# Nanobody mutations against a Betaproteobacteria thioredoxin

Target, thioredoxin from Betaproteobacteria: MPPSPRPFSVICLCAEWCPTCREYQFVFRQVGQAFPNLRFRWLDIEIDTEAVGDLDIENFPTLLIHRESSVLFYGVMRPMTENLVRLLEHISGFSTAECHDYIRASSMHRQWQTSPEIRHLVELISRDDK

Starting nanobody, numbered sequentially along the chain: QVQLQESGGGLVQAGGSLRLSCAASGSIFGDSLFGWYRQAPGKEREFVAGINSRRGAAYADSVKGRFTISRDNAKNTVYLQMNSLKPEDTAVYYCAVSDFDRTRYGLIVVGGNEYWGQGTQVTVSS

Predicted structure:
């Protein structure tokens, strides 16, 4: 049988010393249970330094959502369950063509595709997920 | 398999205190997340407090300043100290633990094991 297609990957970038991060971990887990077809990954910026690399993370929580090489979201997420759920409901059903259009929809979305720091993280995670 | 057993519930007057315990039997792996949840009749289960393996704690807004979570990793036991109790704290309190899968790059927070206790009743009278 052919391998299953890769799901959308939802990555949270956080730090243990941040109280908002400690609270958000429970939110992130809860949302993950509601989207079992998606991969939910938690990176600590001081532990997972190889993957985080040179990313400039100013605020927490910061999310990165990708499918294969396409970055669908990168930015600070307000730490409420509804915000992540609504985003995932919107993008998790995208076809390949819809993803392609979405990642080119604005200059900000296009910048996510070409940022070397974001590319580094996505490349490492994509290999680990395979 | 992990089994969780809550204890310490009971009847208390408003303004009183209770201390809940959650004892885990079995093996709990490194990056574990313990949580206390509660469910009042006719309502959905809600998060109360949680604590990670490094003792980082999180609280629901409704209990901040009144409840304190702690854990004893040697005994695999988590405690919830509940002070200044109110009638709206009346619920069945459940303990849960999640084991996260550690990968080379971070923790996978879905697909790991999750275990729940049977619950302990807390009743706060006016």
């Amino acid at each position: 049988m052919p391998p299953s297609p890769r799901p959308f990957s939802v990555i949270c970038l956080c730090a243990e010393w941040c109280p908002t991060c400690r609270e958000y971990q429970f939110v992130f887990r809860q949302v993950g249970q509601a989207f079992p077809n998606l991969r939910f990954r938690w990176l600590d910026i001081e532990i997972d330094t190889e993957a985080v690399g040179d990313l400039d993370i100013e605020n927490f929580p910061t999310l990165l959502i990708h499918r294969e090489s396409s970055v669908l979201f990168y930015g600070v997420m307000r730490p409420m369950t509804e915000n992540l759920v609504r985003l995932l409901e919107h993008i998790s059903g995208f076809s390949t063509a819809e993803c392609h259009d979405y990642i080119r929809a604005s200059s900000m979305h296009r910048q996510w595709q070409t940022s070397p720091e974001i590319r580094h993280l996505v490349e490492l995670i994509s290999r680990d997920d395979k | 398999q992990v089994q969780l057993q809550e204890s310490g519930g009971g009847l208390v007057q408003a303004g009183g205190s209770l201390r809940l315990s959650c004892a885990a039997s079995g093996s709990i792996f490194g990056d574990s997340l313990f949580g206390w949840y509660r469910q009042a009749p006719g309502k959905e289960r809600e998060f109360v407090a949680g604590i990670n393996s490094r003792r980082g704690a999180a609280y629901a807004d409704s209990v901040k300043g009144r409840f304190t979570i702690s854990r004893d990793n040697a005994k695999n036991t988590v405690y919830l100290q509940m002070n200044s109790l109110k009638p709206e704290d009346t619920a069945v309190y459940y303990c849960a633990v999640s084991d996260f899968d550690r990968t080379r790059y971070g923790l996978i927070v879905v697909g790991g094991n999750e275990y729940w206790g049977q619950g302990t009743q807390v009743t706060v009278s006016s």

All structures and binding effects described here were computed, not measured.

## G50->Y + N52->T + I108->Y

After G50->Y + N52->T + I108->Y, the binder showed a large loss in predicted affinity relative to the starting design, which remained the template. In CDR2, G50 had only grazed target F26, whereas Y50 packed against target R22 and F26. T52 kept the hydrogen bond to target E16, and Y108 in CDR3 added hydrogen bonds to target R39, R41 and D129. However, binder L33 and A58 lost their packing on target F26, so the bulky Y50 may have displaced its neighbours.

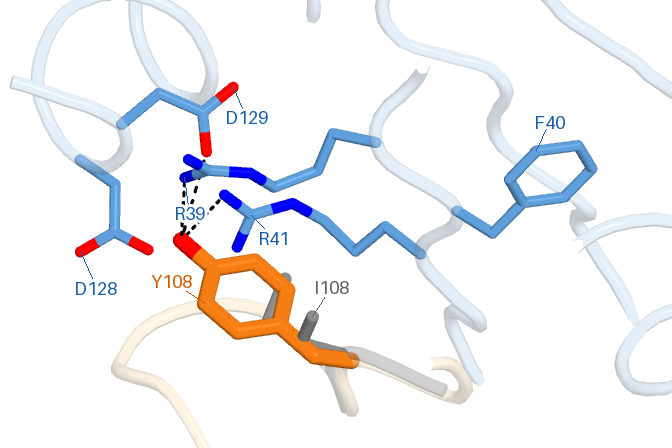
I108->Y beside target R39, R41 and D129, with the old side chain in gray, the new one in orange and target residues in blue. Here and below, any dashes link polar atoms that lie close in one sampled model; the text goes by what most predictions agree on, which may be fewer bonds.

## L33->Y + F100->Q

With L33->Y + F100->Q, predicted affinity for the target fell sharply. L33 in CDR1 had packed against target Q25 and F26, and F100 in CDR3 against target Q25 and R29. Both replacements barely reached this helix. Its exposed ring and long side chains probably favored close nonpolar packing, which neither new residue supplied.

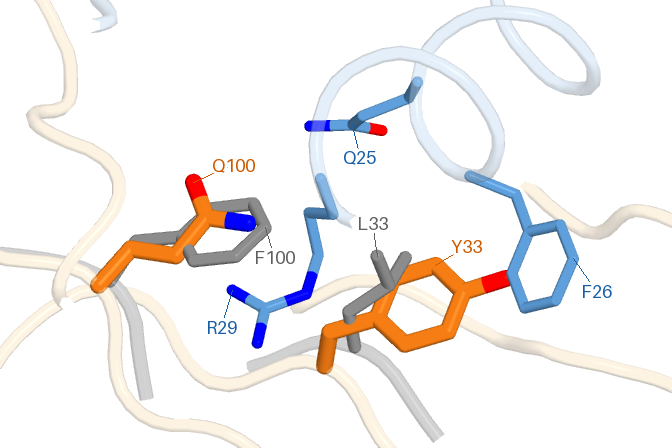
L33->Y + F100->Q with target Q25, F26 and R29.

## G50->R + F100->L

G50->R + F100->L seemed to leave predicted affinity lower. R50 gained packing on target F26 but brought a positive charge close to target R29. L100 made only glancing contact with that arginine, where the phenylalanine had packed against both it and target Q25. Charge repulsion, the missing ring or both could have been responsible.

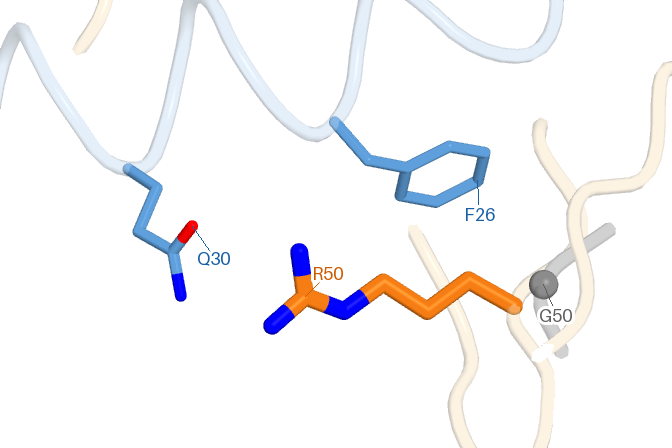
G50->R with target F26 and Q30.

## Y105->L + I108->D

Introduced into CDR3, Y105->L + I108->D was about neutral for predicted binding, and the template was kept. L105 gave up the tyrosine's contacts with target E50 but retained the backbone hydrogen bond to target R41 and the packing on target A51, L124, I125 and D128. D108 lost the isoleucine's packing on target R39 and R41 and formed no salt bridge with either. Unless the effects cancelled, hydrophobic bulk was enough at 105, and the side chain at 108 contributed little.

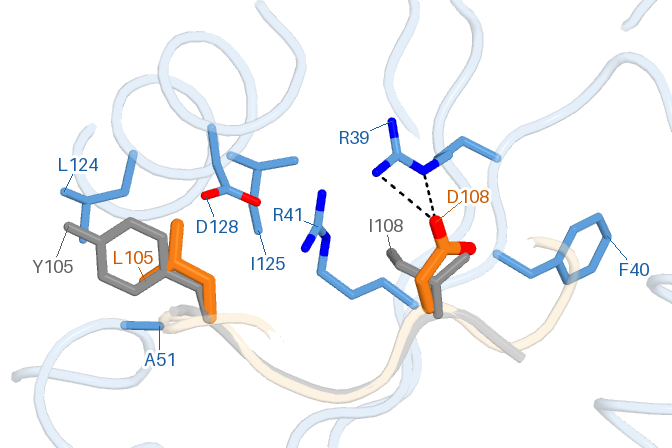
Y105->L + I108->D with target R39, R41, A51, L124, I125 and D128.

## R54->A + R102->H

After R54->A + R102->H, the binder showed a loss in computed affinity relative to the template. A54 in CDR2 still packed on target E16, as the arginine had. In CDR3, R102 had formed a salt bridge with target D48, but the shorter, mostly uncharged histidine found no stable partner. Binder R104 also lost its salt bridge to target E50, suggesting that charge pairing with this acidic stretch mattered.

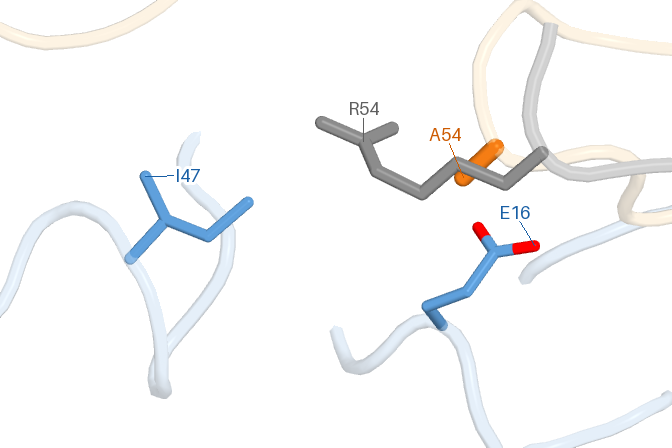
R54->A with target E16 and I47.

## F100->Y + E114->I

With F100->Y + E114->I, predicted affinity rose, and this candidate became the template. Y100 kept an aromatic ring against target Q25 and added a hydrogen bond to its backbone. At the end of CDR3, I114 exchanged the glutamate's salt bridge with target R29 for packing on target Q33. Binder L33 also gained packing on target R29, and binder N52 a hydrogen bond to target Q25. A closer fit along the helix plausibly outweighed the lost charge pair.

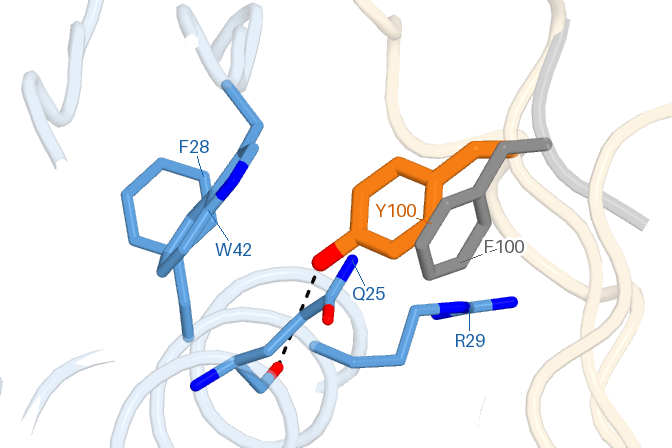
F100->Y with target Q25, F28, R29 and W42.

## A58->H + N113->Y + I114->S

A58->H + N113->Y + I114->S appeared to leave predicted affinity much lower. H58 in CDR2 packed on target E23 and F26, as alanine had, but binder framework residues F47 and K64 lost their contacts with target F26 and E23, respectively. The larger side chain may have wedged the framework away. Y113, like the asparagine before it, scarcely met the target, and S114 replaced packing on target Q33 with a hydrogen bond.

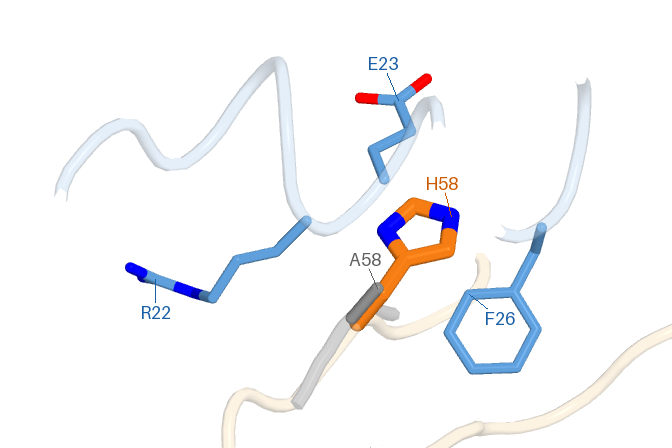
A58->H with target R22, E23 and F26.

## N52->I + G56->E + I114->W

In the model, N52->I + G56->E + I114->W was a major setback for binding. The nonpolar I52 could not reproduce the asparagine's hydrogen bonds to target E16 and Q25, and only packed on the latter. E56 gained a salt bridge to target R22, which glycine had just brushed, and W114 spread across target R29 and Q33. These additions apparently did not compensate for the missing hydrogen bonds or for binder L107 losing its packing on target W42.

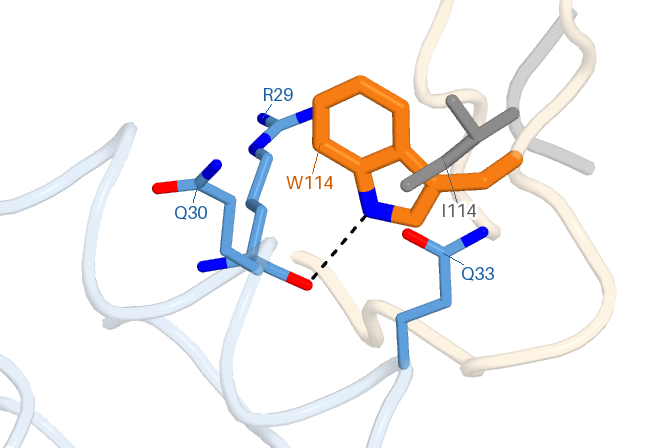
I114->W with target R29, Q30 and Q33.

## F29->S + N113->D

After F29->S + N113->D, the binder showed a gain in predicted affinity, and both mutations were carried forward. Binder position 29, in CDR1, had no lasting target contact before or after. N113 had only skimmed target R29, while D113 hydrogen-bonded to target Q33. Binder D99 and Y100 gained hydrogen bonds to target R29, although binder S98 lost its own, and Y100 also packed on target F28. CDR3 may have settled better against the helix, but neither mutation could be credited alone.

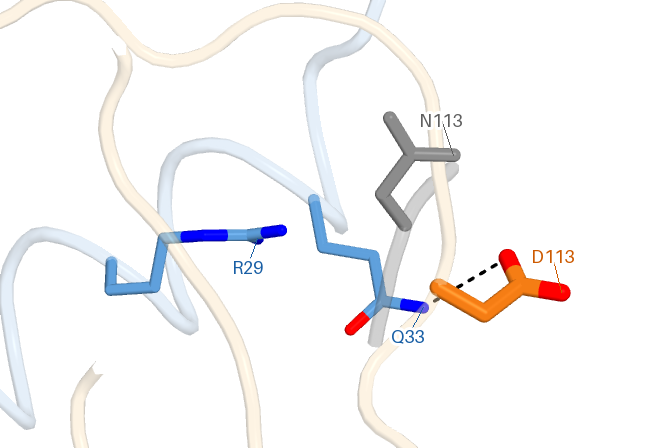
N113->D with target R29 and Q33.

## D99->Q + Y100->I + R102->P

With D99->Q + Y100->I + R102->P, computed affinity fell. D99 had held target R29 through a salt bridge and a backbone hydrogen bond, Y100 had lain against target Q25, F28 and R29, and R102 had paired with target D48. None of the replacements kept a steady contact. Removing the charges and the ring, and perhaps constraining the loop with proline, seemed to detach this part of CDR3.

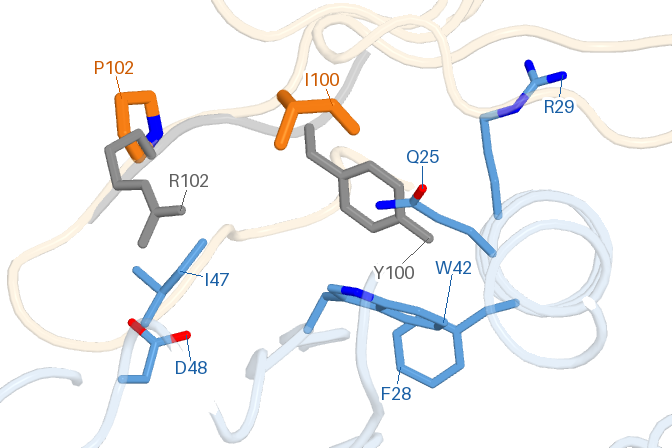
Y100->I + R102->P with target Q25, F28, R29 and D48.

## D99->W + V109->I + G111->D

D99->W + V109->I + G111->D seemed to leave predicted affinity higher, making this candidate the new template. W99 gave up the salt bridge to target R29 but kept the backbone hydrogen bond. D111 added another backbone hydrogen bond to that arginine, where glycine had made no steady contact. I109 preserved the valine's packing on target R29 and F40 and its main-chain pairing with the latter, but lost contact with target G32. Binder Y100 and T103 also lost hydrogen bonds to target R29 and D128, respectively, so the contacts did not clearly explain the gain.

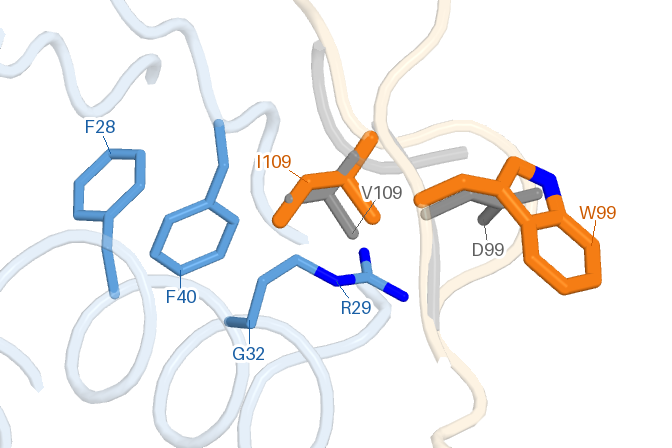
V109->I + D99->W with target F28, R29, G32 and F40.

## T103->V + G106->R

Introduced into CDR3, T103->V + G106->R was a severe setback for predicted binding, and the template stood. Valine lacked the hydroxyl with which T103 could hydrogen-bond to target R41. R106 formed a salt bridge with target D128, but the glycine's backbone hydrogen bond to target D48 disappeared. Binder R104 also lost its salt bridge to target E50, and binder Y105 its backbone hydrogen bond to target R41. The loop's shape may have depended on glycine's small size and flexibility.

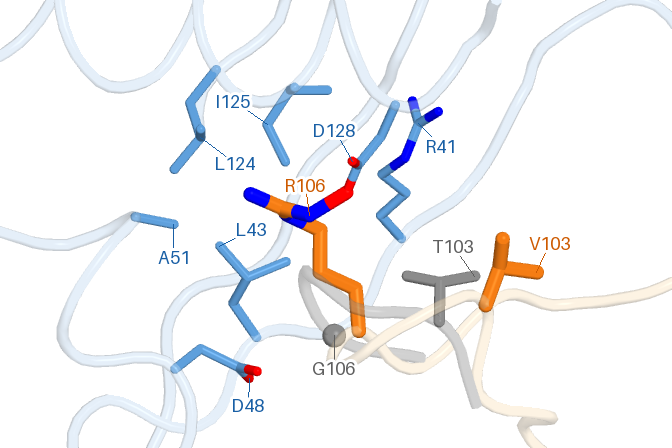
G106->R + T103->V with target R41, D48 and D128.

## L33->N + L107->F

After L33->N + L107->F, the binder showed a steep drop in predicted affinity. L33 had packed on target Q25, F26 and R29, while L107 had both rested on target W42 and paired with its backbone. The candidate could not be placed reliably on the target, so its new contacts were unknown. A polar residue at 33 or a bulkier one at 107 might have disrupted the fit.

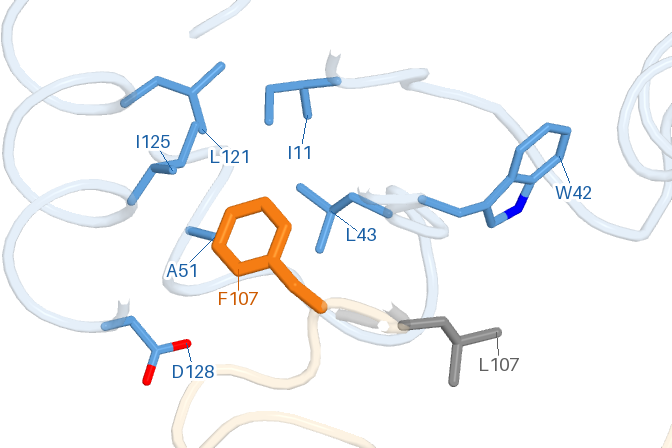
L107->F with target W42, L43, A51 and I125.

## S98->K + G106->P + L107->T

With S98->K + G106->P + L107->T, predicted affinity fell steeply, and the binding orientation was again uncertain. S98 had packed on target R29, where a lysine could be repelled. Proline would restrict the backbone through which G106 had bonded to target D48, and threonine would offer target W42 less nonpolar surface than leucine. With no dependable complex, these explanations remained conjecture.

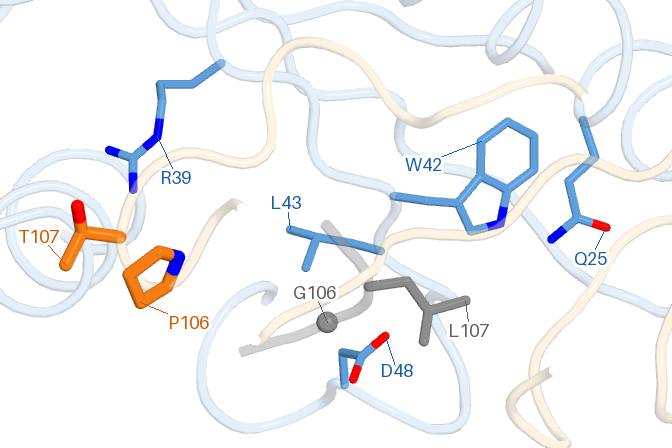
L107->T + G106->P, laid onto the earlier design's pose, with target W42, L43 and D48.

## L33->F + A57->Q

L33->F + A57->Q appeared to leave predicted affinity far lower. F33 packed on target Q25 and F26 but lacked the leucine's contact with target R29. Q57 in CDR2 kept the alanine's backbone hydrogen bond to target R22, while binder N52 lost its hydrogen bond to target Q25. The larger side chains may have fitted the helix less well, but new contacts formed elsewhere, and the size of the loss was not obvious from the interface.

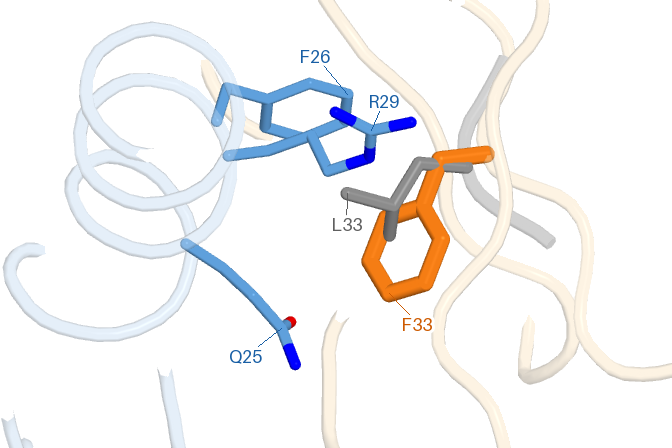
L33->F with target Q25, F26 and R29.

## The resulting design

The best design carried F29->S + D99->W + F100->Y + V109->I + G111->D + N113->D + E114->I. Its predicted binding was far better than that of the starting nanobody, and its interface was modelled with confidence.

Final sequence: QVQLQESGGGLVQAGGSLRLSCAASGSISGDSLFGWYRQAPGKEREFVAGINSRRGAAYADSVKGRFTISRDNAKNTVYLQMNSLKPEDTAVYYCAVSWYDRTRYGLIIVDGDIYWGQGTQVTVSS

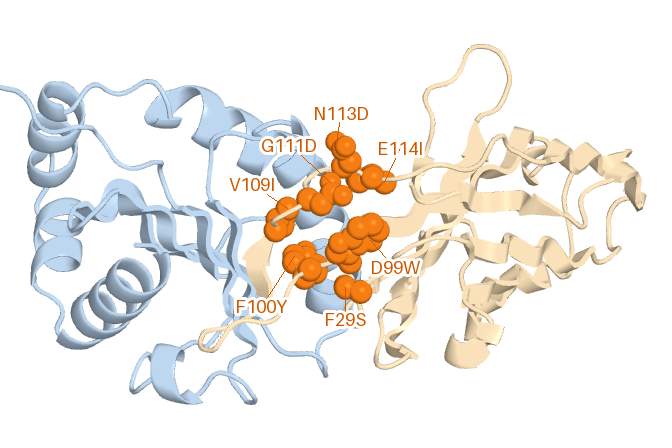
The whole final complex, with the target in pale blue, the binder in pale orange and side chains that differ from the start as orange spheres.

## What the predictions favored

Mutations always came in groups, so preferences at single positions were inferences. Along the target helix from R22 to Q33, the predictions favored leucine at binder position 33, an aromatic ring at 100, best represented by tyrosine, and the hydrogen-bonding N52. Binder D113 and I114 suited the Q33 end. Target R29 was held by packing and by hydrogen bonds from the binder backbone, and its salt bridges to binder positions 99 and 114 were dispensable.

On the target strand from F40 to W42, the predictions favored main-chain pairing by binder L107 and a branched hydrophobic residue at 109, supported by T103 and G106. Binder R102 and R104 complemented target D48 and E50. Position 105 appeared to need hydrophobic bulk against target A51, L124 and I125, from either tyrosine or leucine.

The changes to avoid were those seen only in candidates predicted to bind less well: larger residues at binder positions 50 and 56 to 58, added positive charge near target R29, loss of the ring at 100 or the arginine at 102, and replacement of L33, N52, G106 or L107. A new hydrogen bond or salt bridge generally did not compensate when neighbouring contacts were lost.